Scientist: The target is an HNH endonuclease domain-containing protein from Enterobacterales.

Target sequence: MLQNVDVVKMDYVRRSTADRNLLRKEFDNGVRKKFLKDIANNPEVVKRLDAFDRSVLAKGVVPDGYQVHHKLPLDDSGNNSFDNLVLISTRPEHAAFTTTQKHITKNLTPTGTNIVLWPKPQGIIYP

Starting minibinder: MERRYRLRFSTKRENALALGIVILLIAESGITAYKLNFVVDEEDPGRSIIEVEFVSEDDPEAIERLRREIEREISKVD

Backbone model:
């Protein structure tokens, strides 16, 4: 169930493998943890997660049933700023975004400019 | 003149391929920003509803042709 999804124009230009890998290492080695700790007391998170899950966030760990998702993909234009990160419910929301996004990018050419419409969750925690 | 449009499509429950078709065909028509809902139909839980809302200067006839094209393509994956 996806509600209030913004669909925005994105210039899809594939990032080099080296740059993509660097960003993923940065995310895995520190940024994800910092993001989770940063949002643990955010009012929108407090409204939606119980005290146990918030204590998990405060330790920099992803609560069960959630994932950290990049709003714009690291493969292209995305980055590791907190504005581009969202704590998203794994099912059904993350699965639906992933399936749709794969369908959108399935036949894009690596050498051309590809303008796509990208479904983007809003906020710090989604839904 | 800009008009507000709302398009509504029905498909089998949680059919994310239909969602991708909607997004791709709207992009081909030159609409570059909109709000989307993809929810289970409460009156028919075996189906889902895709709703999109946007503002466009296109004539209603052009938007109706887009709607029909999207419905045809969704039917192929329904």

All the structures and binding effects here come from computation, not measurement.

The first step is A16Q, in the binder's first helix. What happens?

Colleague: The starting design has no reliable pose, so Ala16's contacts are unknown. The mutation ranks worse. The variant can't be placed reliably either, leaving the loss unexplained.

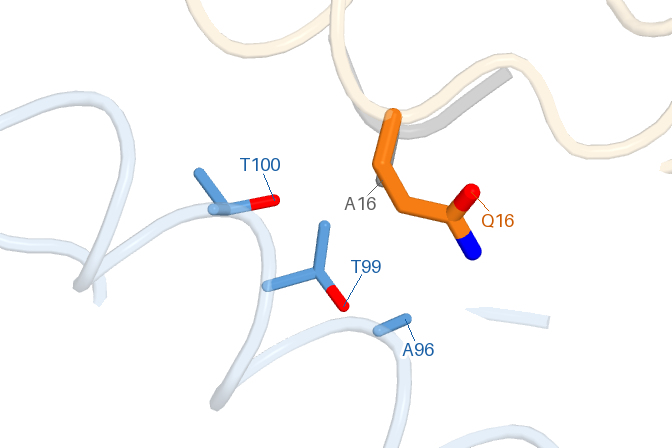
A16Q near target Ala96, Thr99 and Thr100, with the old side chain gray, the new one orange and target residues blue. The close-ups each come from a single predicted structure, whose polar contacts are dashed; the text goes by what most predictions agree on, which may be fewer bonds.

Scientist: What about L19A, a turn along that helix?

Colleague: Leu19's partners are equally uncertain. Alanine is disfavored by the calculation, with no dependable pose to show why. The starting design remains the current lead.

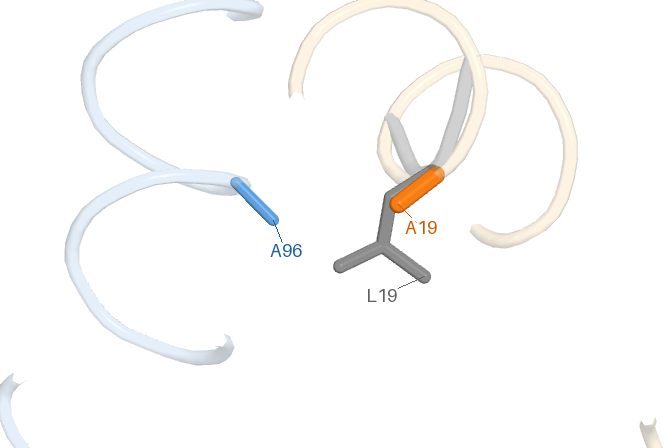
L19A near target Ala96, with the old binder overlaid on the new pose.

Scientist: And I23L, another turn along?

Colleague: Ile23 has no trustworthy contacts either. Leucine is predicted to improve binding greatly, and this becomes the current lead. A defined pose appears, with Leu23 nestled against target Val7, Leu117 and Pro119. Moving the branch away from the backbone probably suits both the helix and this hydrophobic patch.

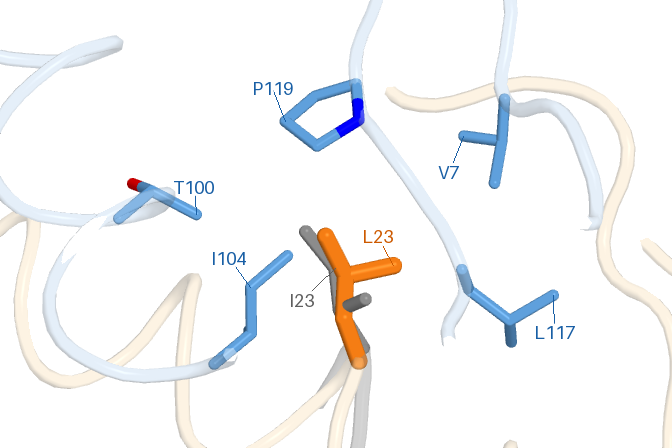
I23L among target Val7, Thr100, Ile104, Leu117 and Pro119.

Scientist: How do I26A, A27Y and K35L fare together?

Colleague: In the binder's helix, Ile26 and Ala27 rest against target Leu117. Lys35, on its second strand, hydrogen-bonds to target Asn4 and forms a salt bridge with Asp6. The combination is far inferior by the score, and its pose is uncertain. Altered packing or the lost charge pair could be responsible.

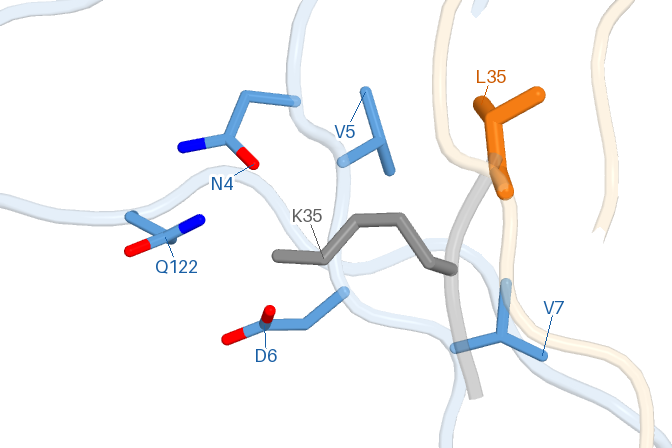
K35L overlaid on the earlier pose, near target Asn4, Val5, Asp6 and Val7.

Scientist: What does I26L do alone?

Colleague: Ile26 leans on target Leu117. Leucine is predicted to diminish binding sharply. No convincing pose remains; since the two residues are equally large, shape may matter in this setting.

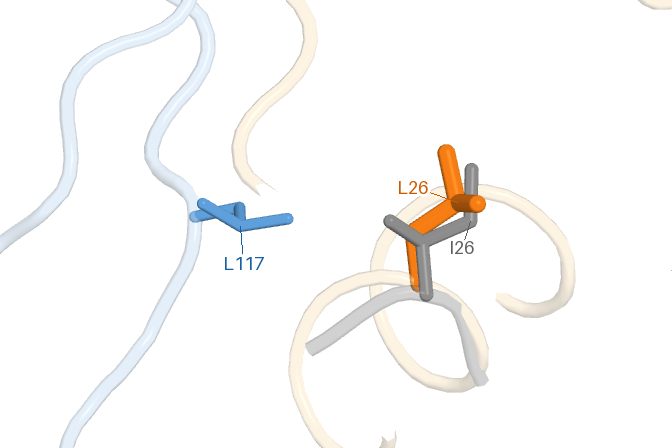
I26L overlaid on the earlier pose, beside target Leu117.

Scientist: And Y34F, on the second strand?

Colleague: Tyr34 makes a backbone hydrogen bond with target Val7. The mutation ranks much worse. Phenylalanine keeps that bond, so the contacts don't explain the cost of removing the hydroxyl.

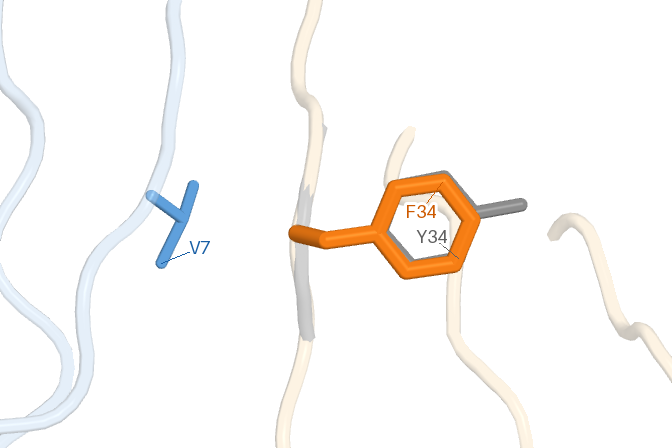
Y34F beside target Val7.

Scientist: The next step combines L17E, L24T and I26L in the helix. How does it compare?

Colleague: Binder Leu17, Leu24 and Ile26 touch target His103, Ile104 and Leu117, respectively. The trio is superior by the score and becomes the current lead. Glu17 hydrogen-bonds to target His103 and forms a salt bridge with Lys106, while binder Thr24 and Leu26 only graze the target. Binder Ala27 and Leu36 gain packing against target Val116 and Val5, respectively. The new polar contacts plausibly help, though the credit can't be divided. I26L is carried forward despite its poor showing alone, so context seems to matter.

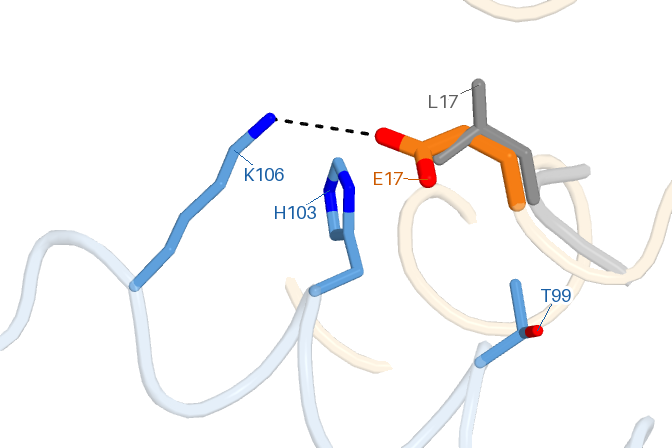
L17E with target Thr99, His103 and Lys106.

Scientist: What about G20H, K35N and V39M?

Colleague: Helix residue Gly20 brushes target Thr100, His103 and Ile104. On the strand, Lys35 pairs with target Asp6, and Val39 touches target Gln3. This set is strongly disfavored by the calculation and has no clear pose. Histidine may crowd the target's helix, and asparagine cannot keep the salt bridge, but neither effect is isolated.

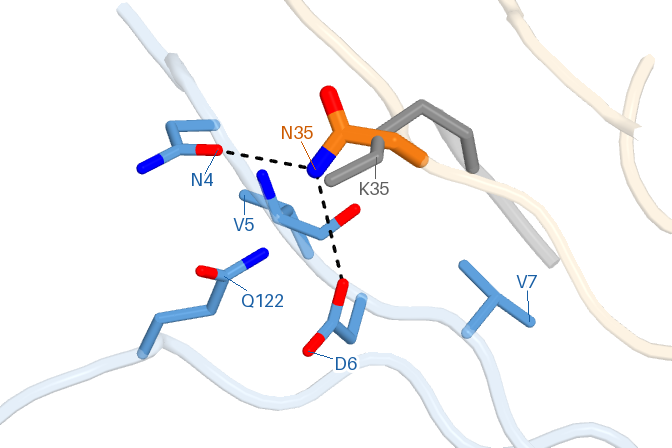
K35N near target Asn4, Val5, Asp6 and Val7.

Scientist: And L23E?

Colleague: Leu23 now sits among target Val7, Ile104, Leu117 and Pro119. Glutamate is predicted to impair binding severely. The pose becomes unreliable, probably because burying a charge among hydrophobic side chains is costly.

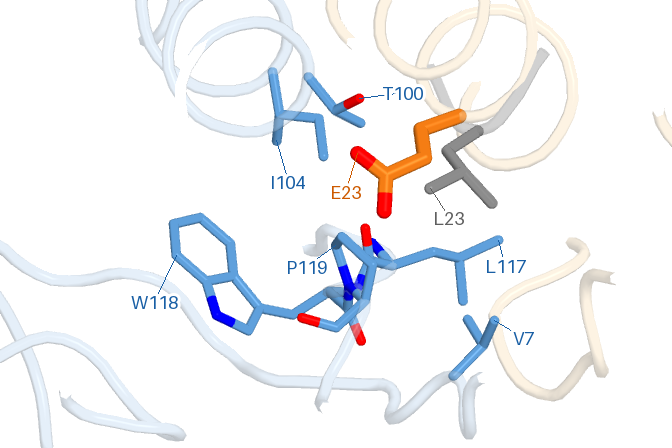
L23E overlaid on the earlier pose, among target Val7, Ile104, Leu117 and Pro119.

Scientist: What happens with F38G, on the second strand?

Colleague: Phe38 lies against target Met1 and Leu2, with a backbone hydrogen bond to the latter. Glycine ranks worse. The bond survives, but the ring's packing goes, and binder Glu17 loses target His103 and Lys106. New contacts, including binder Leu19 with target Leu2, apparently don't compensate.

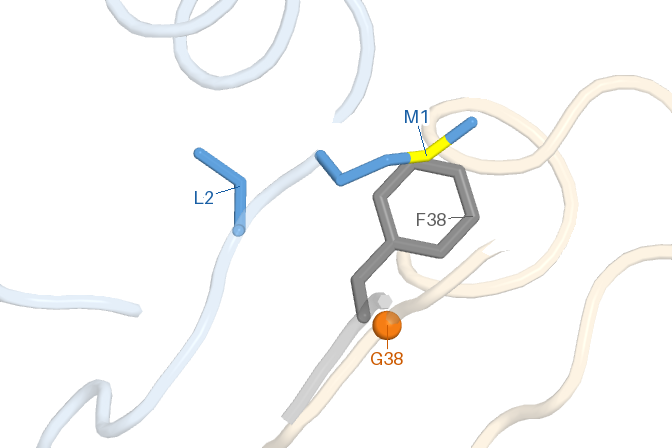
F38G beside target Met1 and Leu2.

Scientist: How about L19F?

Colleague: In the current lead, Leu19 touches target Thr100. The variant is far inferior by the score, with no settled pose. Alanine also lost ground here, in the starting design, so leucine may offer a suitable size between the two.

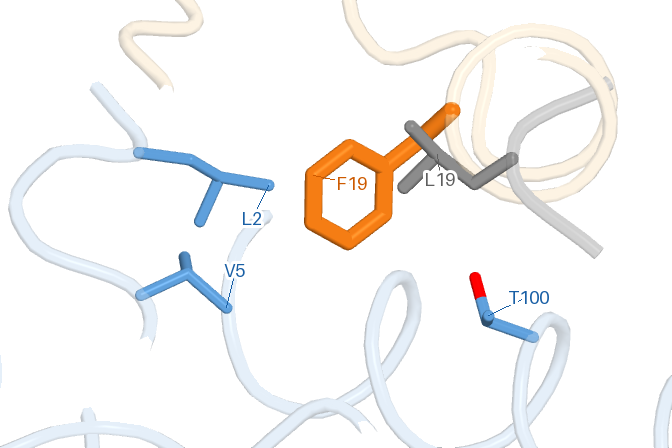
L19F near target Leu2, Val5 and Thr100.

Scientist: And G20N, L23A and F38N together?

Colleague: Gly20 skims the target's helix, Leu23 fills the hydrophobic patch, and Phe38 covers target Met1 and Leu2. The calculation heavily disfavors this step and gives no firm placement. Stripping away hydrophobic packing is a likely cause, though crowding at binder position 20 could contribute.

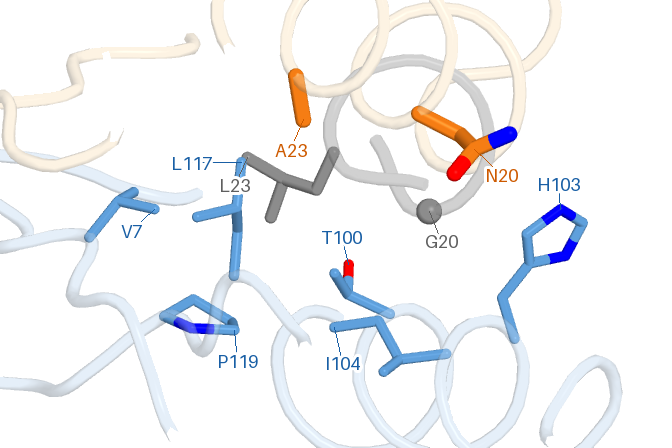
L23A and G20N with target Val7, Thr100, His103, Ile104, Leu117 and Pro119.

Scientist: What does A33S do on the second strand?

Colleague: Ala33 rests on target Val7. Serine is predicted to diminish binding greatly. Its contacts are uncertain, but a hydroxyl may be poorly accommodated against that nonpolar surface.

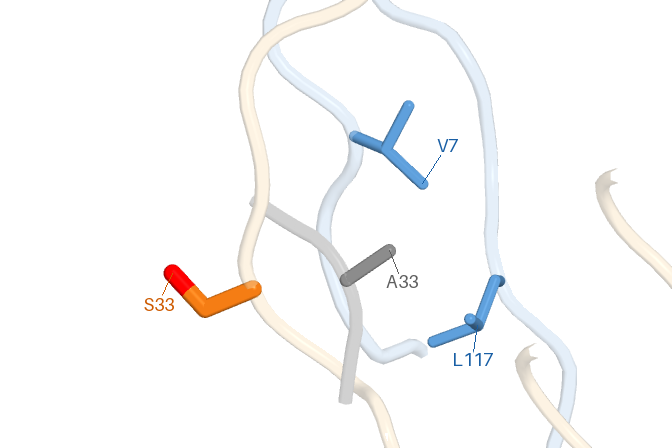
A33S near target Val7 and Leu117.

Scientist: And N37D, farther along?

Colleague: Asn37 hydrogen-bonds to the backbone of target Asn4. Aspartate ranks about the same, so the current lead keeps asparagine. The bond persists, suggesting that either of these similarly shaped side chains can supply it.

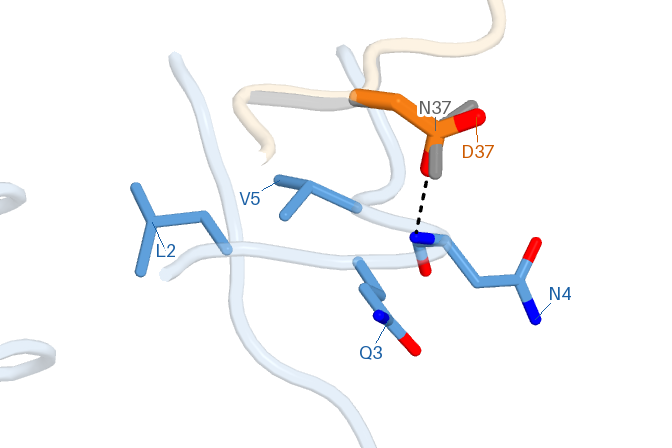
N37D with target Leu2, Gln3, Asn4 and Val5.

Scientist: What about I31A, in the loop before that strand?

Colleague: Ile31 makes only glancing contact with target Leu117. Alanine is predicted to boost binding and joins the current lead. Ala31 itself hardly reaches target Lys9 and Leu117, but binder Thr32 gains a hydrogen bond to that lysine, and binder Ala33 now meets that leucine. A smaller side chain may let its neighbors settle closer.

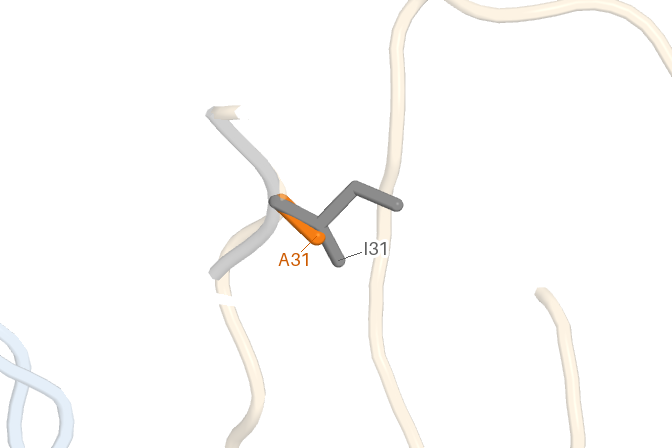
I31A in the binder, with no target residue near enough to be drawn.

Scientist: How do A33M, K35D and F38Y fare?

Colleague: Ala33 touches target Val7 and Leu117, Lys35 engages target Asn4 and Asp6, and Phe38 lies on target Met1 and Leu2. Together the mutations rank far worse. Binder Met33 and Tyr38 keep those packing partners, but Asp35 has no stable contact, and Leu23 loses target Val7 and Leu117. Aspartate may repel target Asp6, and methionine may displace binder Leu23, though the effects can't be separated.

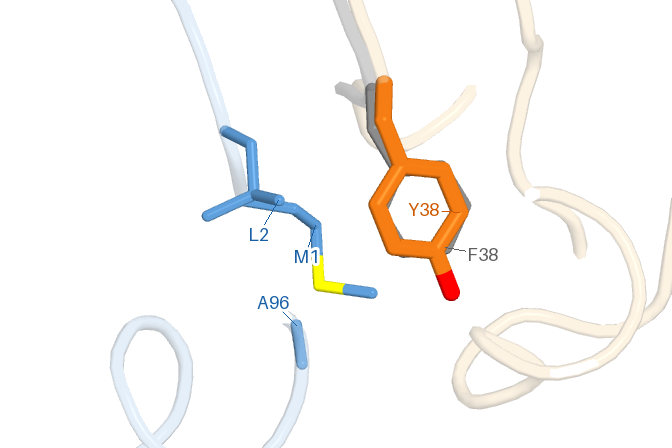
F38Y near target Met1, Leu2 and Ala96.

Scientist: Which design is best overall?

Colleague: The one carrying L17E, I23L, L24T, I26L and I31A. It ranks far better than the start, and its interface is predicted with confidence.

Its sequence: MERRYRLRFSTKRENAEALGIVLTLLAESGATAYKLNFVVDEEDPGRSIIEVEFVSEDDPEAIERLRREIEREISKVD

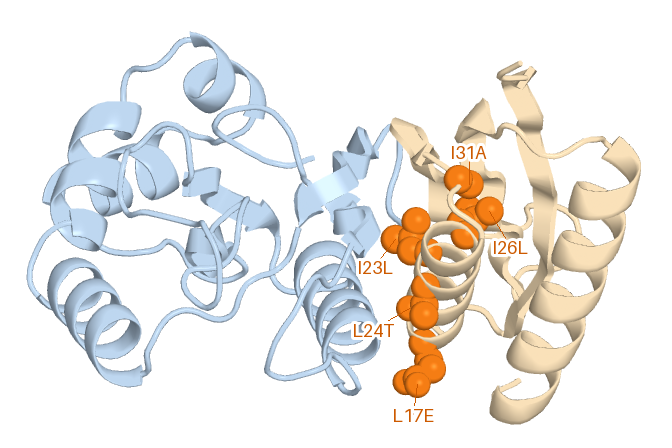
The whole final complex, with the target pale blue, the binder pale orange and side chains that differ from the start as orange spheres.

Scientist: So what does this target want from a binder?

Colleague: The predictions favor a helix and a strand sharing the hydrophobic patch around target Val7 and Leu117. On the binder's helix, leucine at 23 is the clearest preference, far ahead of isoleucine or glutamate. Leucine also suits 19, against target Thr100. Glutamate at 17 complements target His103 and Lys106, and small residues seem to suit binder positions 20 and 27, although that evidence comes from combined mutations.

The favored strand pairs its backbone with target Leu2, Val5 and Val7. It carries alanine at 33, tyrosine at 34, a positive charge at 35 facing target Asp6, asparagine or aspartate at 37, and phenylalanine at 38 over target Met1 and Leu2. Alanine is preferred at 31 in the preceding loop.

The predictions argue against charge or polarity in the hydrophobic patch, a much larger or smaller residue at 19, losing the hydroxyl at 34 or the ring at 38, and, less certainly, giving up the lysine at 35.